# Fitting a helical minibinder to a polyketide cyclase family protein

The target was a gammaproteobacterial protein of the polyketide cyclase / dehydrase and lipid transport family, possibly one domain of a longer chain.

Target sequence: MTRMQHQIEIEGKPVDVLAYASTVTRWPEWHPSSLKIDGPAGALHAGARFEEDIRAGGRDGHLRWRVDEYLPGRRWSARAAGDNGLSLKLIYECAAEGNGTRFIRTLEYQFSGLALRFANLLLLKGRIDLESAASMEALRVMAHRYLAAKGALT

Starting minibinder, 68 residues: MSEKIKKHIDDFIFGLKEVVKEYKIIKKSKNYKEELKQFIINLPIYLPLFIIVFIILIIKEIKEELNQ

Computed backbone of the complex, before any changes:
Amino acid sequence: MTRMQHQIEIEGKPVDVLAYASTVTRWPEWHPSSLKIDGPAGALHAGARFEEDIRAGGRDGHLRWRVDEYLPGRRWSARAAGDNGLSLKLIYECAAEGNGTRFIRTLEYQFSGLALRFANLLLLKGRIDLESAASMEALRVMAHRYLAAKGALT
Amino acid sequence: MSEKIKKHIDDFIFGLKEVVKEYKIIKKSKNYKEELKQFIINLPIYLPLFIIVFIILIIKEIKEELNQ
């Protein structure tokens, strides 16, 4: 089990920030590993399914997602399955902080086979960690732009 | 050679191919020097562990076949 967590302060109300982050068709705007989403528009609720093409840590993949929960302004989570026995859980958490939102992203994943667990220890984990960290600043910028365009900033 | 031993050998060979793939990714990386440094640091730690796990799995299968 590999687990990593990143956070950032984003301008906007928690309900609006989380709604942007859980609008999965917009993930390619801010997450460098997300190449393409096939799924419903808008913020996705519990039971929604979607698919994603990724390039993470220099490796291509395809993920089949299911949303587990959506508590507006507080929490969003989903699980995915990929190739080579990859299982993945993604958790977004928001809290009001000052005039903005503390956004926390937790990623958990595991491969079922020893070979890719070994490759993960070599370099893949470190690459995914850097990509996940870079996504936080991009999320801050793109969420701000999106919410400004909708007149949702204060 | 049993089918379970063949599977462990195949999984080990796949793991070695994944090491080569990681090196090929490093060669194409914009962060080449940092990634090569991490590869050189990590390989002597994790490659021996991968080999040890493979040996343990092979010994376990041989022991199980002898106890039939």

The site was a mostly helical, hydrophobic stretch of the target, including Leu114, Ala115, Phe118, Leu121, Leu122 and Leu123, with the positively charged Arg59 and Arg127 alongside. The binder laid two helices against it. The first reached from Ala115 toward the arginines, while the second mainly covered Phe118 and the surrounding leucines.

All structures and outcomes here were computed, and none has been checked by experiment. Each variant was compared with the best design up to that point, called the parent sequence.

## F39I

The F39I swap was classed as reducing predicted affinity. Binder Phe39, on the second helix, had rested against target Leu122 and Leu123. Isoleucine is also hydrophobic, but it is shorter and branches near the backbone, so it may have covered those leucines poorly. The variant could not be placed reliably on the target, and Phe39 stayed.

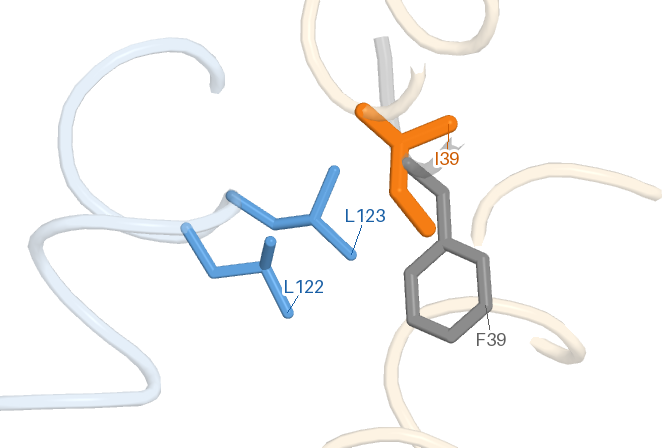
F39I beside target Leu122 and Leu123, with the old side chain in gray, the new one in orange and target residues in blue. Only one of the repeated predictions is pictured each time, with dashes for its possible hydrogen bonds; the discussion ignores those that don't recur across predictions.

## I26Y and Y46W

When I26Y and Y46W were applied together, predicted binding went down. Binder Ile26, on the first helix, had touched target Leu123, while Tyr46, on the second, lay against target Phe118 and Leu121. Both swaps added bulk and may have crowded the interface, but the modelled complex was too uncertain to blame either one. Neither was kept.

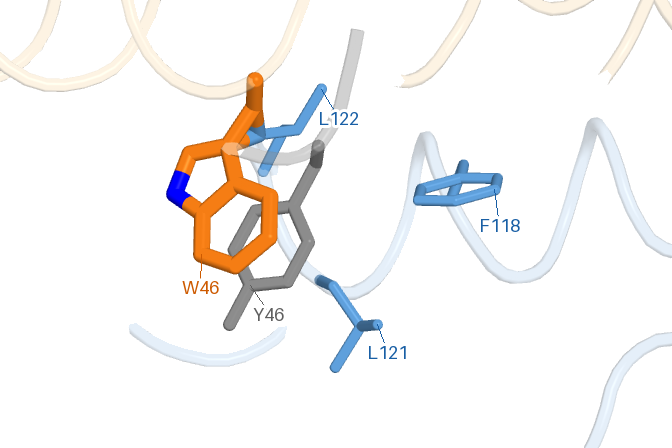
Y46W with target Phe118, Leu121 and Leu122.

## E22L

Introducing E22L lowered predicted binding. Binder Glu22, on the first helix, had formed salt bridges with target Arg59 and Arg127 while leaning on Leu123. No dependable arrangement emerged for the variant. Leucine might suit a hydrophobic neighbour, but it cannot pair with arginine's charge, which probably explains the loss.

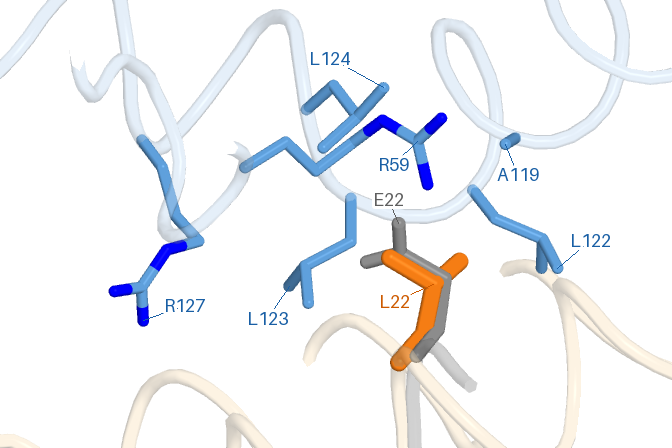
E22L among target Arg59, Leu122, Leu123 and Arg127.

## E22R

With E22R, computed affinity fell sharply. The model no longer settled on a binding position, but the chemistry suggests a reason. Whereas leucine only removed the attraction to target Arg59 and Arg127, arginine would bring a repelling positive charge. The binder kept Glu22.

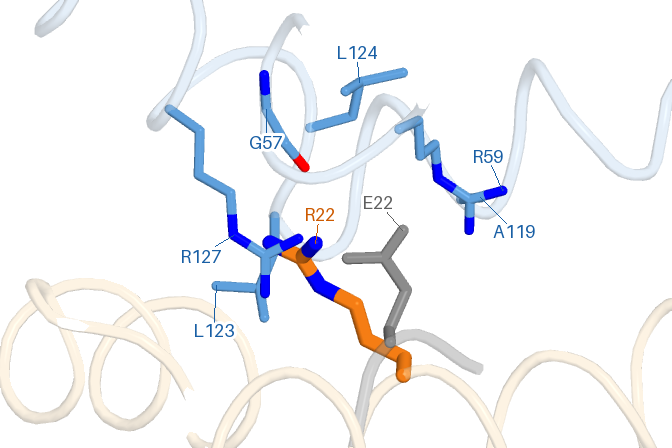
E22R, laid onto the parent's pose, near target Arg59, Leu123 and Arg127.

## E18Q

When E18Q was modelled, it came out far ahead of the parent sequence. Binder Glu18, on the first helix, had made a salt bridge with target Arg59 and touched Leu116. Gln18 held Arg59 through a hydrogen bond instead, kept Leu116 and added contact with target Ala119.

Glutamine has glutamate's reach without its charge. It may be easier to tuck against hydrophobic residues, and it would avoid repelling binder Glu22 one turn away. E18Q became part of the parent sequence.

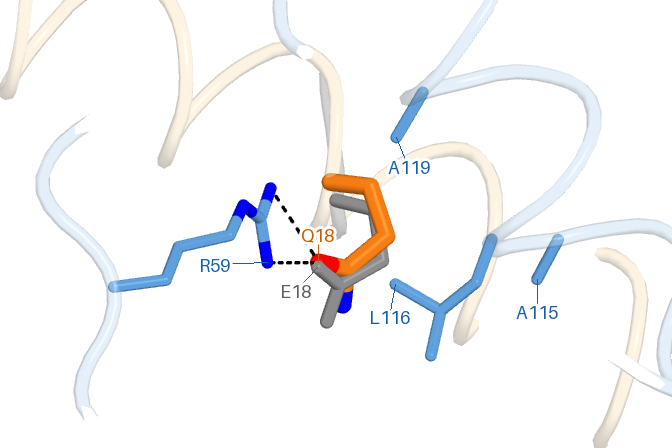
E18Q with target Arg59, Ala115, Leu116 and Ala119.

## N42Q

Taken alone, N42Q was predicted to bind less tightly than the new parent sequence. Binder Asn42, on the second helix, had both touched target Leu122 and hydrogen bonded to its backbone. Gln42 kept the packing but lost the bond, perhaps because its extra carbon put the amide out of position.

Elsewhere, binder Phe14 gained contact with target Leu116, and a backbone hydrogen bond between binder Glu22 and target Arg127 disappeared. Asn42 stayed.

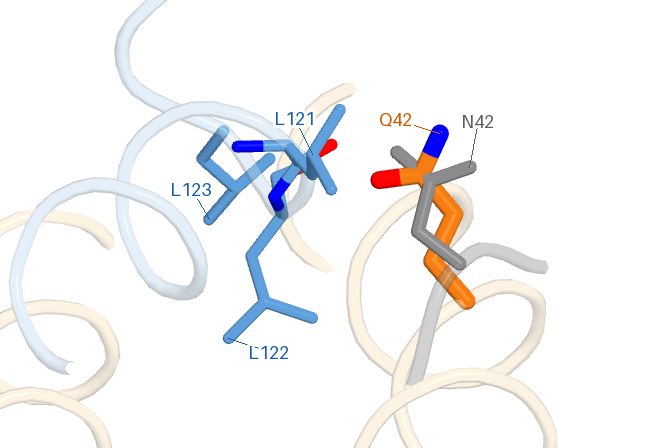
N42Q beside target Leu121, Leu122 and Leu123.

## Q38N

The prediction classed Q38N as strongly affinity-reducing. Binder Gln38, on the second helix, had only grazed target Leu122 and Leu123, and the variant gave no trustworthy complex, so the contacts do not explain the drop. Asparagine's poorer fit in helices is one possibility. The swap was discarded.

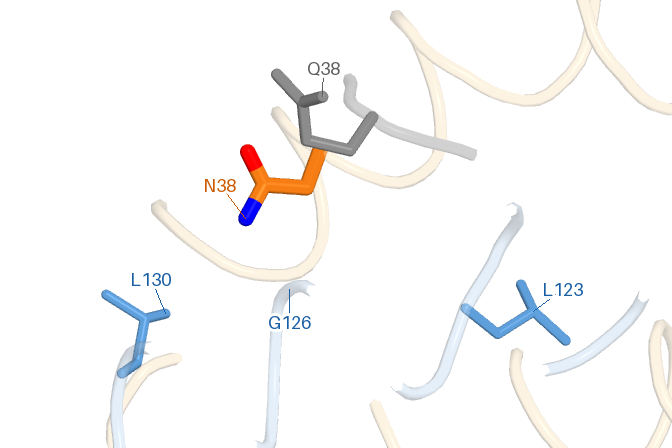
Q38N with target Leu123, Gly126 and Leu130.

## I25N

Once I25N was applied, modelled binding went down steeply. Binder Ile25, on the first helix, had nestled against target Gly58 and Arg127. Glycine lets a neighbour approach closely, and arginine has a hydrocarbon stem, so a nonpolar side chain can suit this spot. Polar asparagine probably filled it poorly, though its placement was uncertain. Ile25 remained.

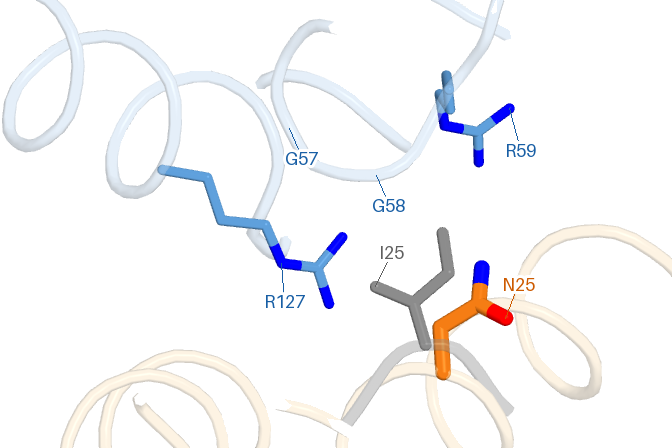
I25N, laid onto the parent's pose, near target Gly57, Gly58, Arg59 and Arg127.

## Q18H and L47I

Introducing Q18H with L47I greatly lowered predicted binding and left no convincing complex. Binder Gln18 had hydrogen bonded to target Arg59 and touched Leu116 and Ala119, while binder Leu47, on the second helix, met target Phe118. Histidine's rigid ring may have missed the hydrogen bond, or isoleucine's branching may have spoiled the packing. The effects could not be separated, and both swaps were dropped.

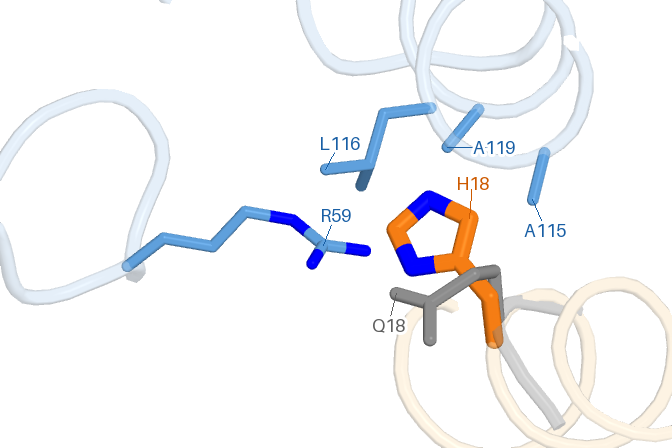
Q18H, laid onto the parent's pose, with target Arg59, Ala115, Leu116 and Ala119.

## F50H

With F50H, expected affinity fell a long way. Binder Phe50, on the second helix, had covered target Leu114, Ala115 and Phe118. Histidine keeps a ring, but a smaller, more polar one that likely suited these nonpolar side chains badly. Its own contacts could not be assigned with confidence, and Phe50 stayed.

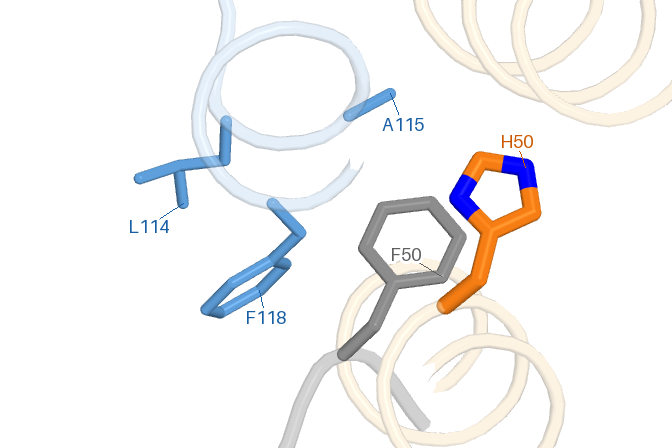
F50H beside target Leu114, Ala115 and Phe118.

## F39L and F50R

When F39L and F50R were modelled together, they came out far behind the parent sequence, with no reliable binding position. Leucine shrank the binder side chain facing target Leu122 and Leu123, and arginine put a charge where Phe50 had met target Leu114, Ala115 and Phe118. Earlier swaps at each position had also hurt, so either or both could be responsible. Both phenylalanines were retained.

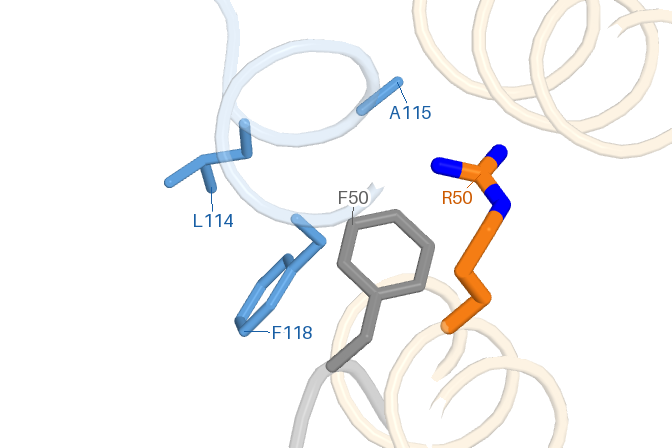
F50R with target Leu114, Ala115 and Phe118.

## I25Q and L43M

Taken as a pair, I25Q and L43M were predicted to bind much less tightly than the parent sequence. Binder Ile25 had lain against target Gly58 and Arg127, and binder Leu43, on the second helix, against target Leu122. The new contacts were unresolved. The result echoed I25N in suggesting that position 25 disfavors polar amides, although the more flexible methionine may have contributed. Neither swap went forward.

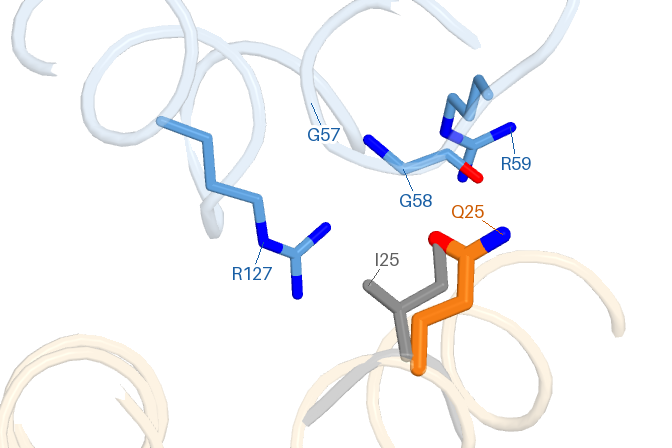
I25Q, laid onto the parent's pose, near target Gly57, Gly58, Arg59 and Arg127.

## Q18V

Q18V was classed as causing a large loss of predicted affinity. The variant's placement was uncertain, but valine cannot reproduce binder Gln18's hydrogen bond to target Arg59, and it may be too short to reach Leu116 and Ala119. Removing the original charge was apparently not enough: length and hydrogen bonding seemed to matter too. Gln18 stayed.

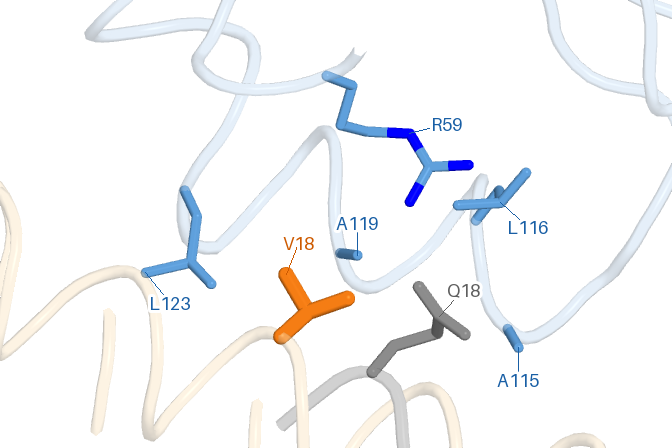
Q18V among target Arg59, Ala115, Leu116, Ala119 and Leu123.

## F14L and Y46L

When F14L and Y46L were applied together, predicted binding went up. On the binder's first helix, Leu14 touched target Ala115 as phenylalanine had. On the second, Leu46 kept tyrosine's contacts with target Phe118 and Leu121 and added Leu122. Binder Gln18 also traded contact with target Leu116 for Ala115.

The smaller leucines may have let the helices seat more snugly, but neither swap was tried alone, so the credit belongs to the pair. Both joined E18Q in the parent sequence.

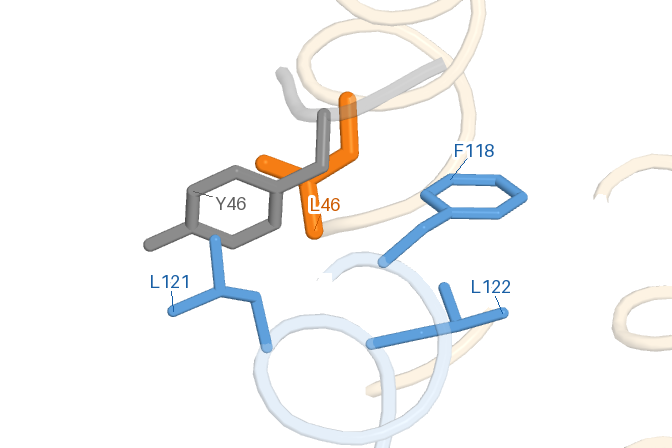
Y46L beside target Phe118, Leu121 and Leu122.

## D11E

Introducing D11E raised predicted binding. Binder Asp11, on the first helix, had scarcely reached target Ala115. One carbon longer, Glu11 lay against target Gly113 and Ala115 and hydrogen bonded to the backbone of Leu114 and Ala115, while binder Gln18 gave up its Ala115 contact.

A target helix begins here, and the exposed backbone NH groups at a helix's start are good partners for a carboxylate. Glutamate probably had the reach to cap it. D11E was carried forward.

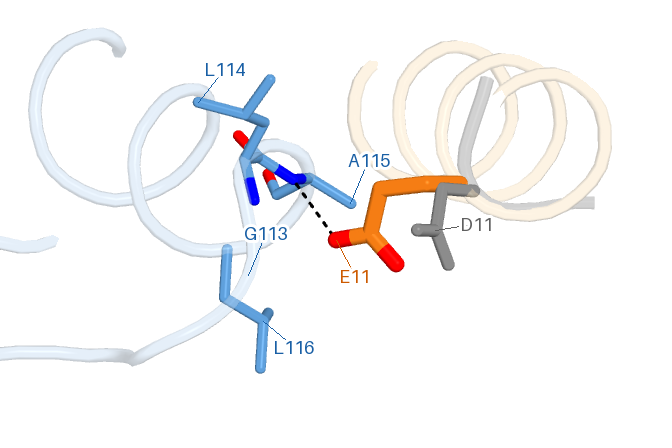
D11E with target Gly113, Leu114, Ala115 and Leu116.

## E11K

With E11K, computed affinity fell heavily, and no clear binding arrangement remained. Lysine is long, but its side chain cannot accept the hydrogen bonds that binder Glu11 took from the backbone of target Leu114 and Ala115. A positive charge would also be expected to suit the start of a helix poorly. Glu11 stayed.

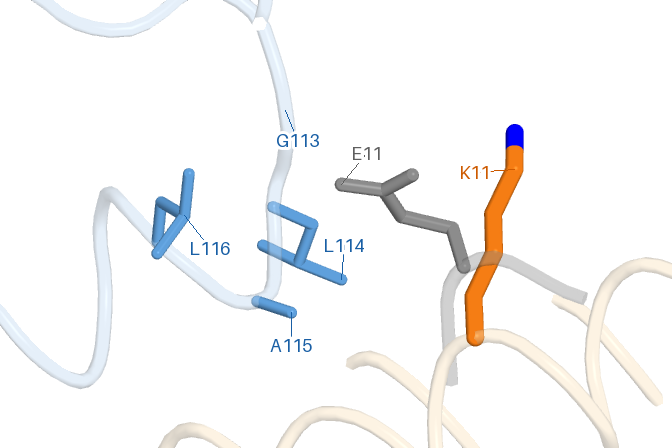
E11K near target Gly113, Leu114, Ala115 and Leu116.

## E11L

When E11L was modelled, it came out far behind the parent sequence and could not be positioned with confidence. Leucine might still touch target Gly113 and Ala115, but its side chain offers the backbone no hydrogen bond. Since a neutral replacement also did badly, losing those bonds is a plausible common cause. The binder kept Glu11.

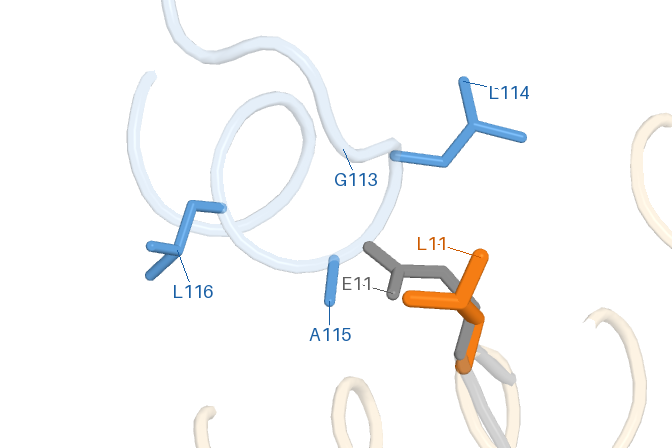
E11L, laid onto the parent's pose, beside target Gly113, Leu114, Ala115 and Leu116.

## The resulting design

The best design carried D11E, F14L, E18Q and Y46L. Its predicted binding was far better than the starting design's, and its interface was modelled with confidence.

Final sequence: MSEKIKKHIDEFILGLKQVVKEYKIIKKSKNYKEELKQFIINLPILLPLFIIVFIILIIKEIKEELNQ

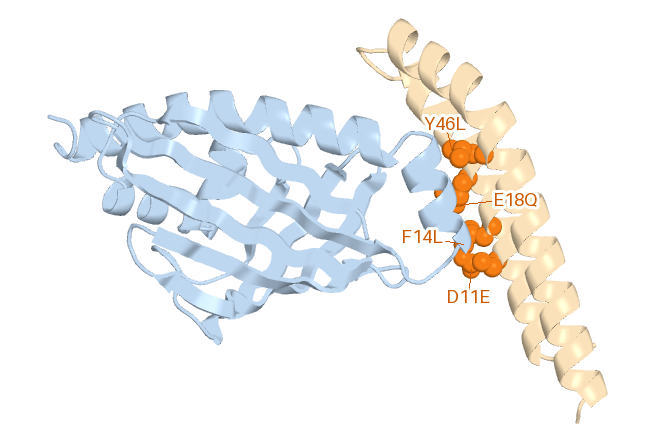
The whole final complex, with the target in pale blue, the binder in pale orange and the side chains changed by D11E, F14L, E18Q and Y46L as orange spheres.

## What this target wants from a binder

The predictions favored well-fitted hydrophobic cover from target Leu114 to Leu123. On the binder, that meant phenylalanines at 39 and 50 and, as a pair, leucines at 14 and 46. Binder Val19, Ile26, Leu43 and Leu47 completed the surface, though none was tested alone, and nonpolar Ile25 suited target Gly58 and Arg127.

Around that core, they favored polar side chains with suitable reach. Binder Glu11 met the backbone at the start of the target helix, and Asn42 met the backbone of target Leu122. Binder Glu22 paired with target Arg59 and Arg127, with the unvaried Glu35 also bridging to Arg127. At binder position 18, a neutral glutamine hydrogen bonding to target Arg59 was preferred over a salt bridge.

The predictions argued against positive or purely hydrophobic side chains at binder positions 11 and 22, polar ones at 25 and 50, and valine at 18 or isoleucine at 39. They also warned against treating one carbon as a harmless difference, favoring the longer side chain at 11 and 38 and the shorter one at 42.